# Redesigning a nanobody against a DUF86 domain-containing protein, one mutant at a time

The target is a DUF86 domain-containing protein from the unclassified Parcubacteria group.

Target sequence: MPLDKESIQERIGKLSQIIKLLDQYKGESEEDFLVDFTINSAAQFNLIIGIEIIVDIGSHILNELYQVRPKEYQEVITALGEQEIISKEFAVENSDMPKFRNFVIHQYEDVDMKQVHAYLQKAPNVFRKFAEYFMDLLEKQA

Starting nanobody, numbered sequentially along the chain shown: DVQLQESGGGLVQAGGSLRLSCAASGSLDDAVAVGWWRQAPGKEREFVARIFMSGSIKLADSVKGRFTISIDSAENTLALQMNRLKPEDTAVYYCFAFYSRDYWGQGTQVTVSS

The predicted pose of the binder on its target:
């Protein structure tokens, strides 16, 4: 099955833009972030979009190359590790990423911005590693 | 729209060295990935080396220990230092940069004589 390489590349490009924004947002202290509704809302939104991009790319790859169709976002990360598209260690470390996305989406007024700020500190590097894994896969399909 | 221009190719005897350079119209530090591919006559284009936005470097197995890739941020150029060249390294070398789509240079010929 042909993989839609150009569509994946476009999504990786968008992920890169999100990563740069998150790098900027994580620069605020926790104290300032909690009351900076402009920045904490933008960080929340961009974290969600970044996770969705990663899951969408992962799901497409699993379906087209491995005929694996996880029904839950959480299963996508685990399946990527099982197929060795990402390392098993990295998959375990990040298997809860989709749960974080669900937590953020469901309860804006109940969202604990301390948890958002904490994840923001690690998310840019996590997202970069996913992007690199996906680029490595695209190179193999060339 | 990013433009890439390679330089530094040429003829060299086996065991020699060359340094390829690629000038870019856009910031290389902002790219998702930058690197080099090569194509020998009658063969498919093959991966040589890449720097990813994480700073991670990947080299093809055939060039590990012989080639080094780097970015000069001040001059906004991508370099490929090629040492201990072999006749098998003879190819047209292409600079690439990926932002949201691929950009490619025109290529520079490297010829390694035995």
């Amino acid at each position: 099955m042909p993989l839609d390489k150009e569509s994946i590349q476009e999504r990786i490009g968008k992920l890169s833009q999100i990563i740069k924004l998150l790098d900027q947002y994580k620069g605020e202290s926790e104290e300032d972030f909690l009351v900076d509704f402009t920045i904490n809302s933008a960080a929340q939104f961009n974290l969600i979009i970044g996770i969705e991009i990663i899951v969408d790319i992962g799901s497409h790859i699993l379906n087209e190359l491995y005929q694996v169709r996880p029904k839950e976002y959480q299963e996508v990360i685990t399946a990527l590790g099982e197929q060795e598209i990402i390392s098993k260690e990295f998959a375990v470390e990040n298997s809860d990423m989709p749960k974080f996305r669900n937590f953020v989406i469901h309860q804006y007024e109940d969202v604990d911005m301390k948890q958002v700020h904490a994840y923001l500190q690690k998310a840019p590097n996590v997202f970069r590693k996913f992007a690199e894994y996906f680029m490595d896969l695209l190179e193999k399909q060339a | 729209d990013v433009q890439l221009q390679e330089s530094g190719g040429g003829l060299v005897q086996a065991g020699g060295s060359l340094r390829l350079s690629c000038a870019a119209s856009g910031s290389l530090d902002d790219a998702v990935a930058v690197g080099w591919w090569r194509q020998a006559p009658g063969k498919e284009r093959e991966f040589v080396a890449r720097i990813f936005m994480s700073g991670s470097i990947k080299l093809a197995d055939s060039v590990k220990g012989r080639f080094t890739i780097s970015i000069d941020s001040a001059e906004n150029t991508l370099a490929l230092q090629m040492n201990r060249l072999k006749p098998e390294d003879t190819a047209v070398y292409y600079c690439f940069a990926f932002y949201s789509r691929d950009y490619w240079g025109q290529g520079t010929q490297v010829t390694v004589s035995s």

Every structure and outcome below was computed by a structure prediction model, and none has been checked at the bench.

1. M53Y, F98Q and S100N, made together in the binder, are expected to lower affinity for the target by a wide margin. In the parent, M53 in CDR2 lay against the target's S16 and R128, while F98 in CDR3 was buried against Q9, I12 and M135. S100, also in CDR3, only grazed Q9, E10 and G13. The model could not place the mutant reliably, so its new contacts can't be read. Polar glutamine is probably a poor neighbor for I12 and M135, but the three mutations can't be separated. The starting design remained the parent.

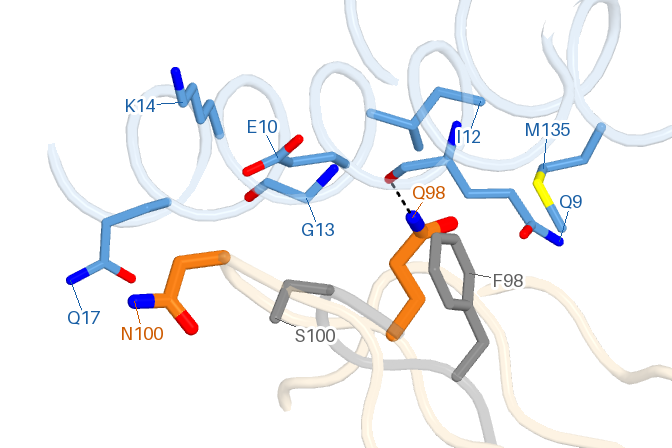
Close-up of F98Q and S100N, with the old side chains in gray, the new ones in orange and target residues including Q9, I12 and M135 in blue. Throughout, dashed lines are the polar contacts of just the one model drawn; only those that persist from model to model count as bonds in the text.

2. In this model, F52M, Y99F and D102S together appear to leave the binder worse at binding the target. F52 in CDR2 had been packed against the target's A131, E132 and M135. In CDR3, D102 hydrogen-bonded to Q9, and Y99 made only a slight contact with G13. No trustworthy arrangement came back for the mutant. Methionine is greasy but lacks phenylalanine's aromatic ring, which may have mattered at position 52, though the other two mutations could share the blame. The parent was kept.

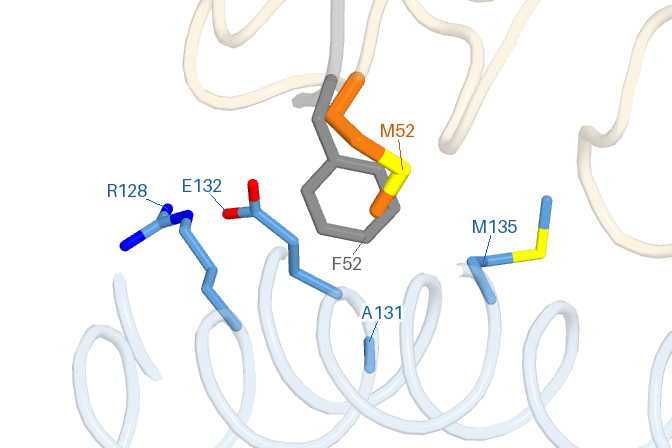
Close-up of F52M beside the target's R128, A131, E132 and M135.

3. Let's talk about F98W. It hurts binding to the target, according to the prediction. This was a single mutation in CDR3, where the parent's F98 packed against the target's Q9, I12 and M135. Tryptophan is also aromatic, but larger, and the model did not settle on a dependable pose for it. The extra bulk may not have fitted this version of the interface. The parent carried on unchanged.

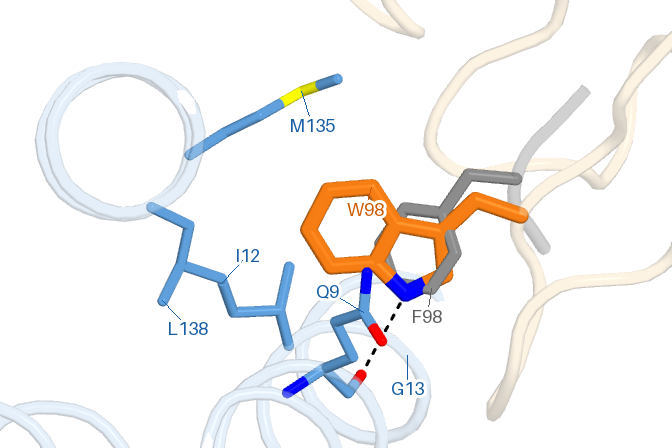
Close-up of F98W near the target's Q9, I12, G13, M135 and L138.

4. Predicted consequence of Y103F: preserved binding. Y103 sits in CDR3 but had no lasting contact with the target, and neither did F103. The mutation removes only a hydroxyl group, and with nothing on the target close by, there was probably little for it to disturb. With no gain to carry forward, the parent stayed the same.

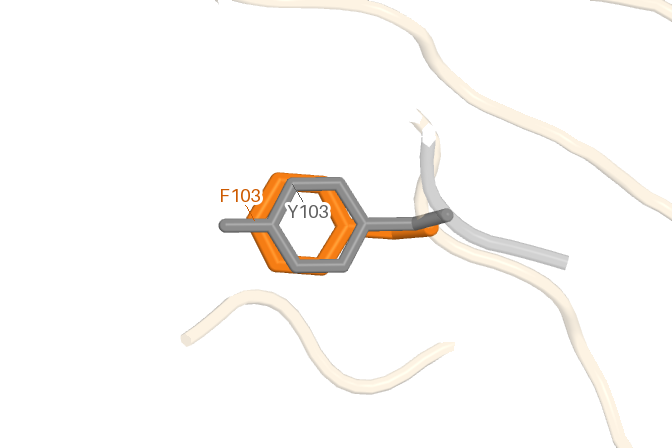
Close-up of Y103F, where no target residue is close enough to be drawn.

5. F52S in the binder is expected to lower affinity for the target, and by a lot. The parent's F52 filled a spot in CDR2 against the target's A131, E132 and M135. Serine is small and polar, so it probably can't replace the surface that the aromatic ring covered. The model gave no reliable pose for the mutant, so this reading rests on what the parent had. The parent was retained.

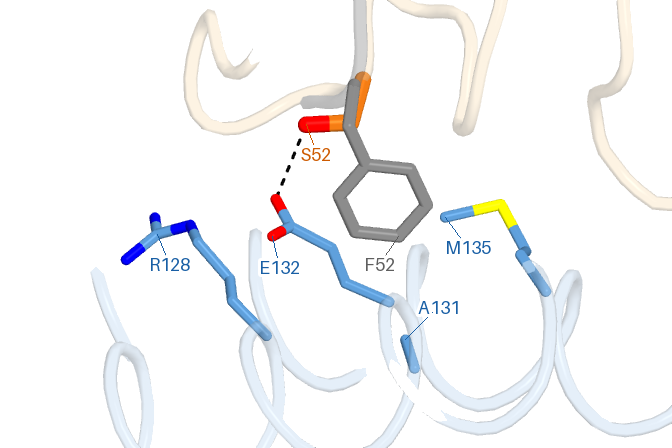
Close-up of F52S beside the target's R128, A131, E132 and M135.

6. In this model, M53F appears to leave the binder no better or worse at binding the target. M53 in CDR2 touched the target's S16 and R128. F53 kept both contacts and added I19 and A131, as a larger hydrophobic side chain might. Elsewhere, however, the binder's R50 lost its salt bridge with the target's E132. The gain and the loss may roughly cancel. The mutation was not carried forward.

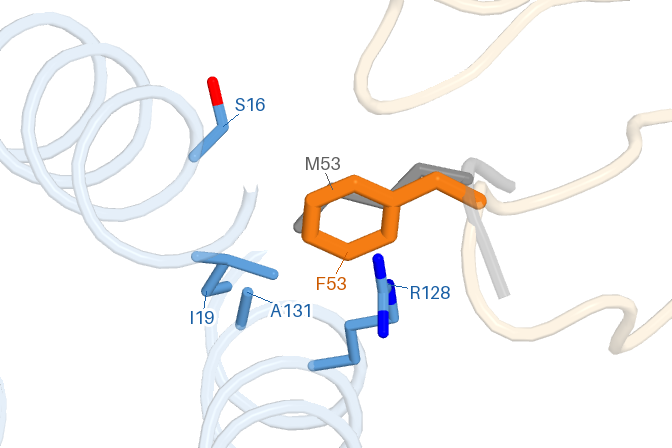
Close-up of M53F with the target's S16, I19, R128 and A131.

7. Let's talk about S54I, S100K and D102S. Together, they help binding to the target, the model predicts, and this mutant became the new parent. In CDR2, S54 had rested on the target's R128. I54 instead packed against S16, I19 and K20, and its backbone hydrogen-bonded to R128. In CDR3, K100 made only a faint contact with E10, while S102 kept the hydrogen bond to Q9 that D102 had made. The binder's D30 lost its salt bridge and backbone hydrogen bond to K20, and R50 lost its salt bridge with E132. In exchange, W37 packed on E139, K58 packed on D136, and the backbone of S56 hydrogen-bonded to E132. Isoleucine's greasy side chain plausibly suits I19, but this mutant alone can't divide the credit among three mutations.

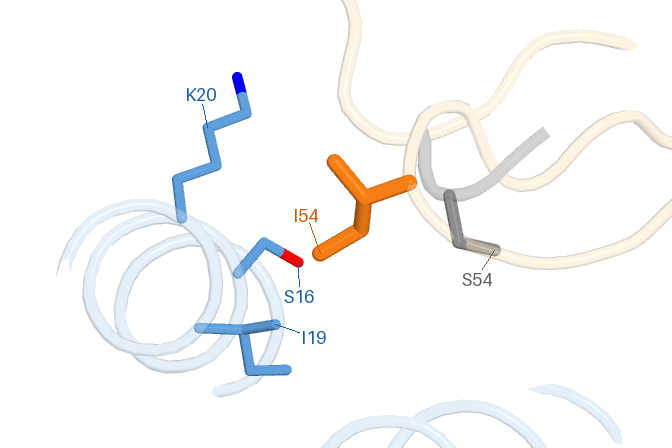
Close-up of S54I near the target's S16, I19 and K20, with the old binder laid onto the new pose.

8. Predicted consequence of V32I: weakened binding. In the new parent, V32 in CDR1 packed on the target's G13, and I32 did the same. The two side chains differ by a single methyl group, and the listed contacts don't explain the drop. The parent kept its valine.

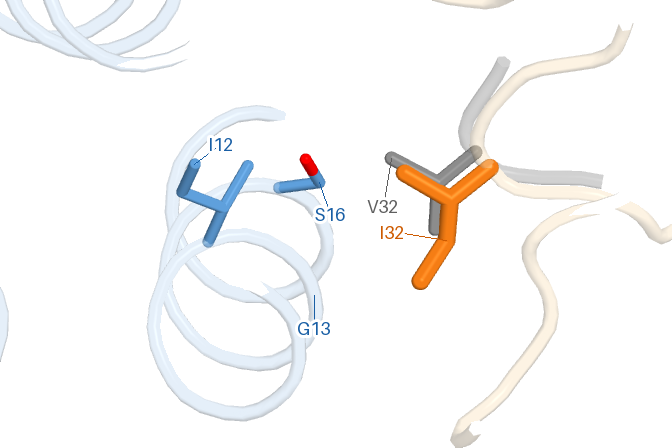
Close-up of V32I near the target's I12, G13 and S16.

9. A33V, I54S and S102D, combined in the binder, are expected to lower affinity for the target sharply. In the parent, A33 in CDR1 just brushed the target's M135. I54 covered S16, I19 and K20, with a backbone hydrogen bond to R128, and S102 hydrogen-bonded to Q9. The mutant's pose was too uncertain to show what replaced these contacts. Losing the greasy side chain at position 54 may have contributed, but this mutant doesn't isolate it. The parent stood.

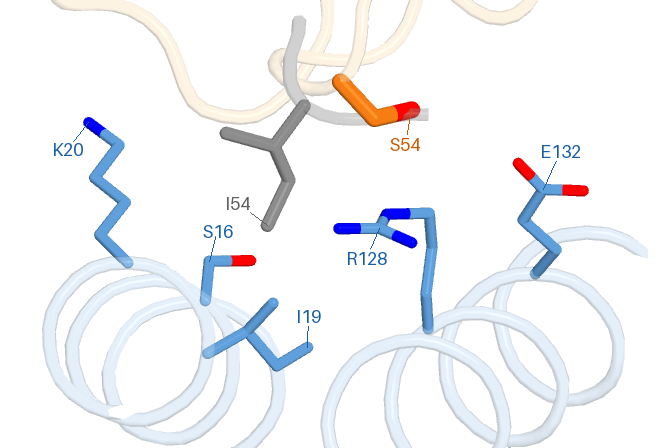
Close-up of I54S with target residues including S16, I19, K20 and R128, the variant laid onto the earlier design's pose.

10. In this model, R50N appears to leave the binder far worse at binding the target. The parent's R50, in CDR2, packed on the target's M135 and formed salt bridges with D136 and E139. Asparagine is shorter and uncharged, so it can't form those salt bridges, which is the likeliest reason for the fall. The mutant itself had no dependable pose to inspect. R50 stayed in the parent.

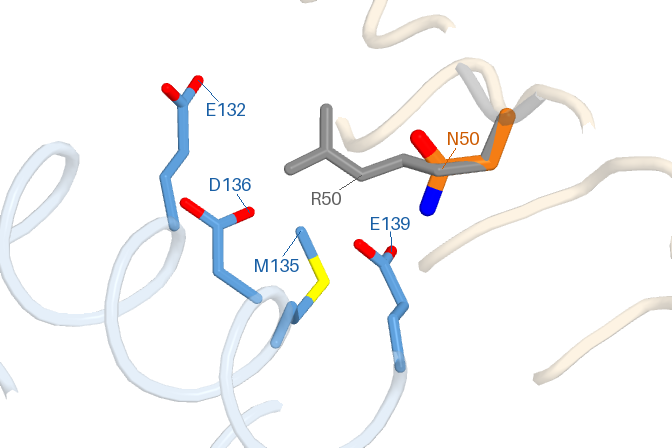
Close-up of R50N beside the target's E132, M135, D136 and E139, the variant laid onto the earlier design's pose.

11. Let's talk about F52L. It hurts binding to the target badly, in the model's estimate. F52 was still packed against the target's A131, E132 and M135 in this parent. Leucine is hydrophobic too, so greasiness alone seems not to be enough here; the missing aromatic ring is a reasonable suspect. The new side chain's contacts couldn't be read with any confidence. The parent kept its phenylalanine.

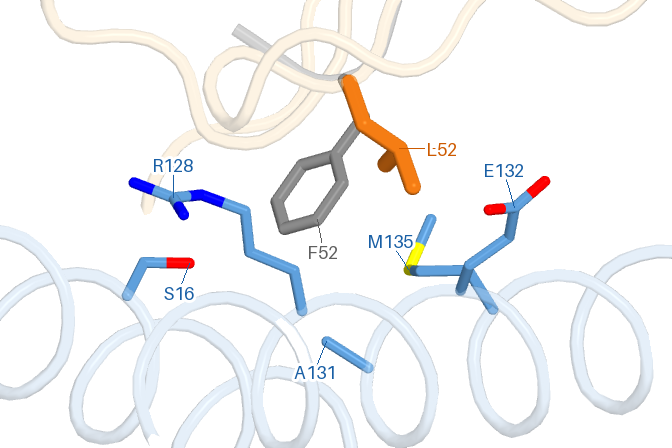
Close-up of F52L with target residues including R128, A131, E132 and M135.

12. Predicted consequence of I54E: weakened binding. I54 had packed on the target's S16, I19 and K20, with its backbone hydrogen-bonded to R128. E54 packed only on R128. Some contacts appeared elsewhere: the binder's R50 formed a salt bridge with E132, and M53 packed on S16 and I19. The backbone hydrogen bond from S56 to E132 disappeared. A charged side chain is probably a poor substitute for isoleucine beside I19. The parent was unchanged.

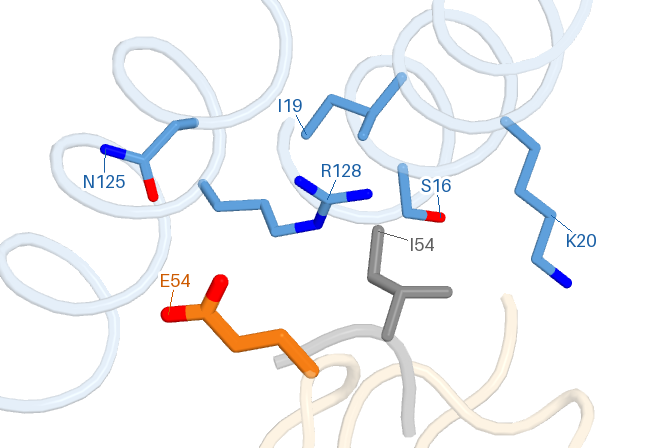
Close-up of I54E with target residues including S16, I19, K20 and R128.

13. F98W in the binder, this time made in the parent carrying I54, K100 and S102, is expected to raise affinity for the target. F98 packed on the target's Q9 and I12 in this parent, and W98 touched both and M135 as well. Tryptophan's larger aromatic surface may account for the added contact. The same mutation was predicted to be harmful in the starting design, so its value depends on the surrounding interface, although the contacts don't show exactly why. W98 joined the parent.

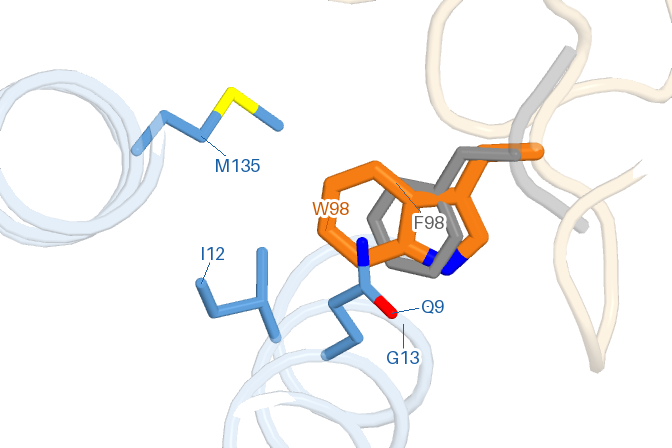
Close-up of F98W near the target's Q9, I12, G13 and M135.

14. In this model, I54S appears to leave the binder far worse at binding the target. Here the mutation stood alone, so the predicted loss belongs to position 54. The parent's I54 packed on the target's S16, I19 and K20 and made a backbone hydrogen bond to R128. Serine is smaller and polar, and probably covers too little of that surface. The mutant's own pose was unreliable. The parent kept I54.

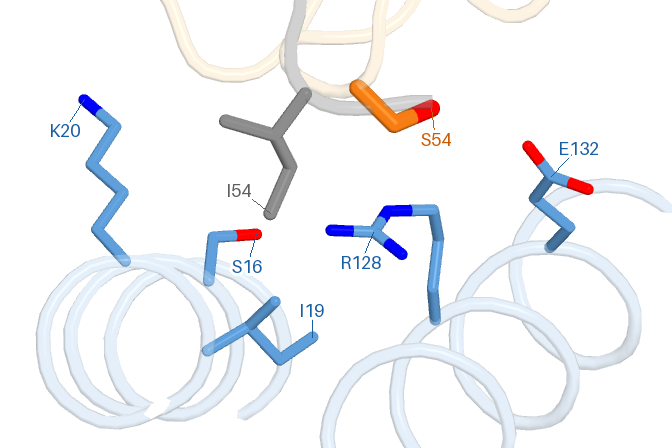
Close-up of I54S with target residues including S16, I19, K20 and R128, the variant laid onto the earlier design's pose.

15. Let's talk about F52Y. It helps binding to the target, by the model's reckoning, and Y52 went into the new parent. The aromatic ring still packed on the target's A131, E132 and M135, and the residue now also packed on S16 and hydrogen-bonded to it. The binder's K58 lost its salt bridge with E139. Tyrosine keeps the ring and adds a polar hydroxyl, a combination that seems to suit this spot.

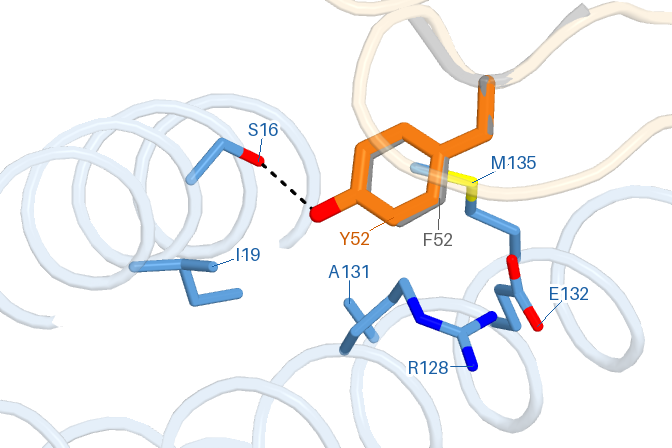
Close-up of F52Y with target residues including S16, A131, E132 and M135.

16. Predicted consequence of Y52D, S56G and S102Y: severely weakened binding. Y52 had packed on the target's S16, A131, E132 and M135 and hydrogen-bonded to S16. S56 hydrogen-bonded to E132 through both backbone and side chain, and S102 hydrogen-bonded to Q9. The model found no convincing pose for the mutant. Placing an acidic aspartate near the acidic E132 looks unfavorable, but the three mutations can't be untangled. The parent held.

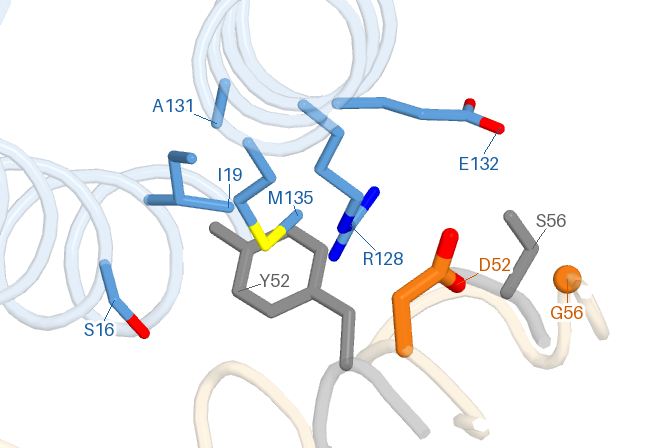
Close-up of Y52D and S56G with target residues including S16, A131, E132 and M135.

17. M53W in the binder is expected to lower affinity for the target greatly. By this stage M53 had no steady contact with the target, so there was no obvious interaction to lose. Tryptophan is much bulkier and may have disturbed its surroundings, but the mutant's uncertain pose leaves that open. The parent retained M53.

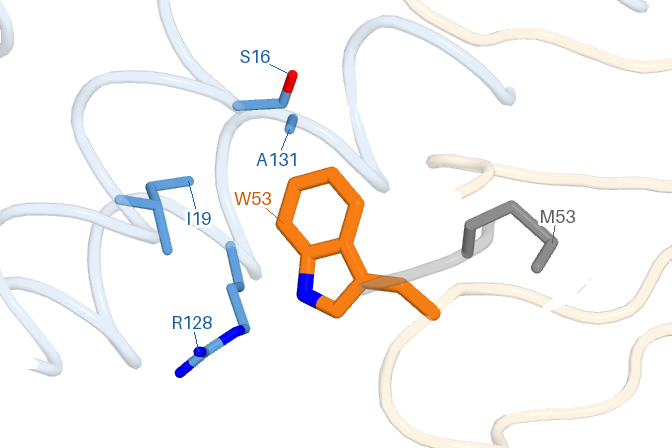
Close-up of M53W near the target's S16, I19, R128 and A131.

18. In this model, K100G appears to leave the binder far worse at binding the target. K100 in CDR3 made only a marginal contact with the target's E10. Glycine removes a positive charge near that acidic residue, which may matter, yet so slight a contact hardly explains so large a predicted drop. The parent was not replaced.

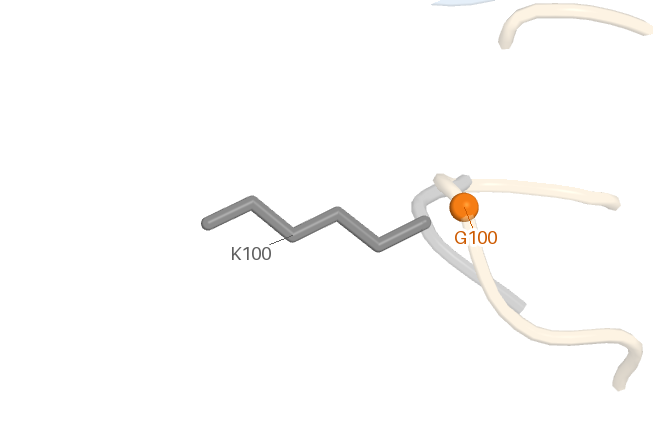
Close-up of K100G, the variant laid onto the earlier design's pose, where no target residue is close enough to be drawn.

The best design overall is therefore the F52Y mutant, which also carries S54I, S100K, D102S and F98W. It is predicted to bind far better than the starting nanobody.

Final nanobody: DVQLQESGGGLVQAGGSLRLSCAASGSLDDAVAVGWWRQAPGKEREFVARIYMIGSIKLADSVKGRFTISIDSAENTLALQMNRLKPEDTAVYYCFAWYKRSYWGQGTQVTVSS

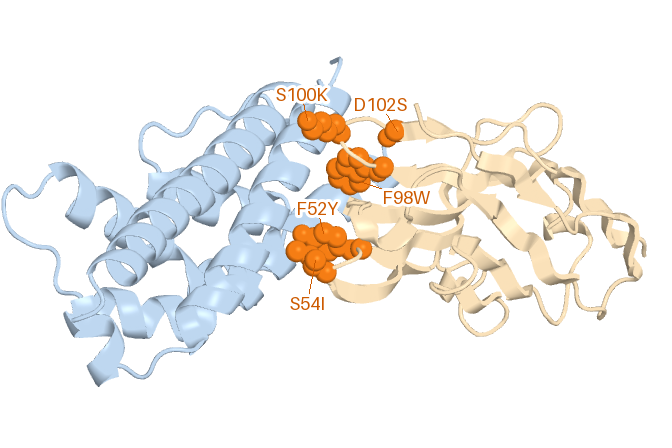
The whole final complex, with the target in pale blue, the binder in pale orange and the side chains that differ from the start as orange spheres.

What does this target want from a binder? The predictions favor an aromatic side chain at position 52, against the target's A131, E132 and M135. Tyrosine did best, serine and leucine did badly on their own, and methionine and aspartate appeared only in losing combinations. Position 54 favors a greasy isoleucine against S16, I19 and K20; serine and glutamate were both predicted to be worse there.

Position 98 favors a large aromatic near Q9, I12 and M135, though tryptophan helped only once the neighboring mutations were in place. Position 50 calls for a positive charge facing D136 and E139, and K58 adds another near D136.

Other positions carry more doubt. Serine at 102 keeps a hydrogen bond to Q9, and serine at 56 bonds to E132, but neither was tested alone. Lysine at 100 was much preferred to glycine, for reasons the contacts leave unclear. Valine suits position 32 better than isoleucine. At 53, phenylalanine was tolerated in the starting design, while tryptophan was costly in the later one.

The things to avoid are small side chains at 52 and 54, loss of the charge at 50, and, as a matter of general chemistry, new acidic groups facing E132, D136 and E139.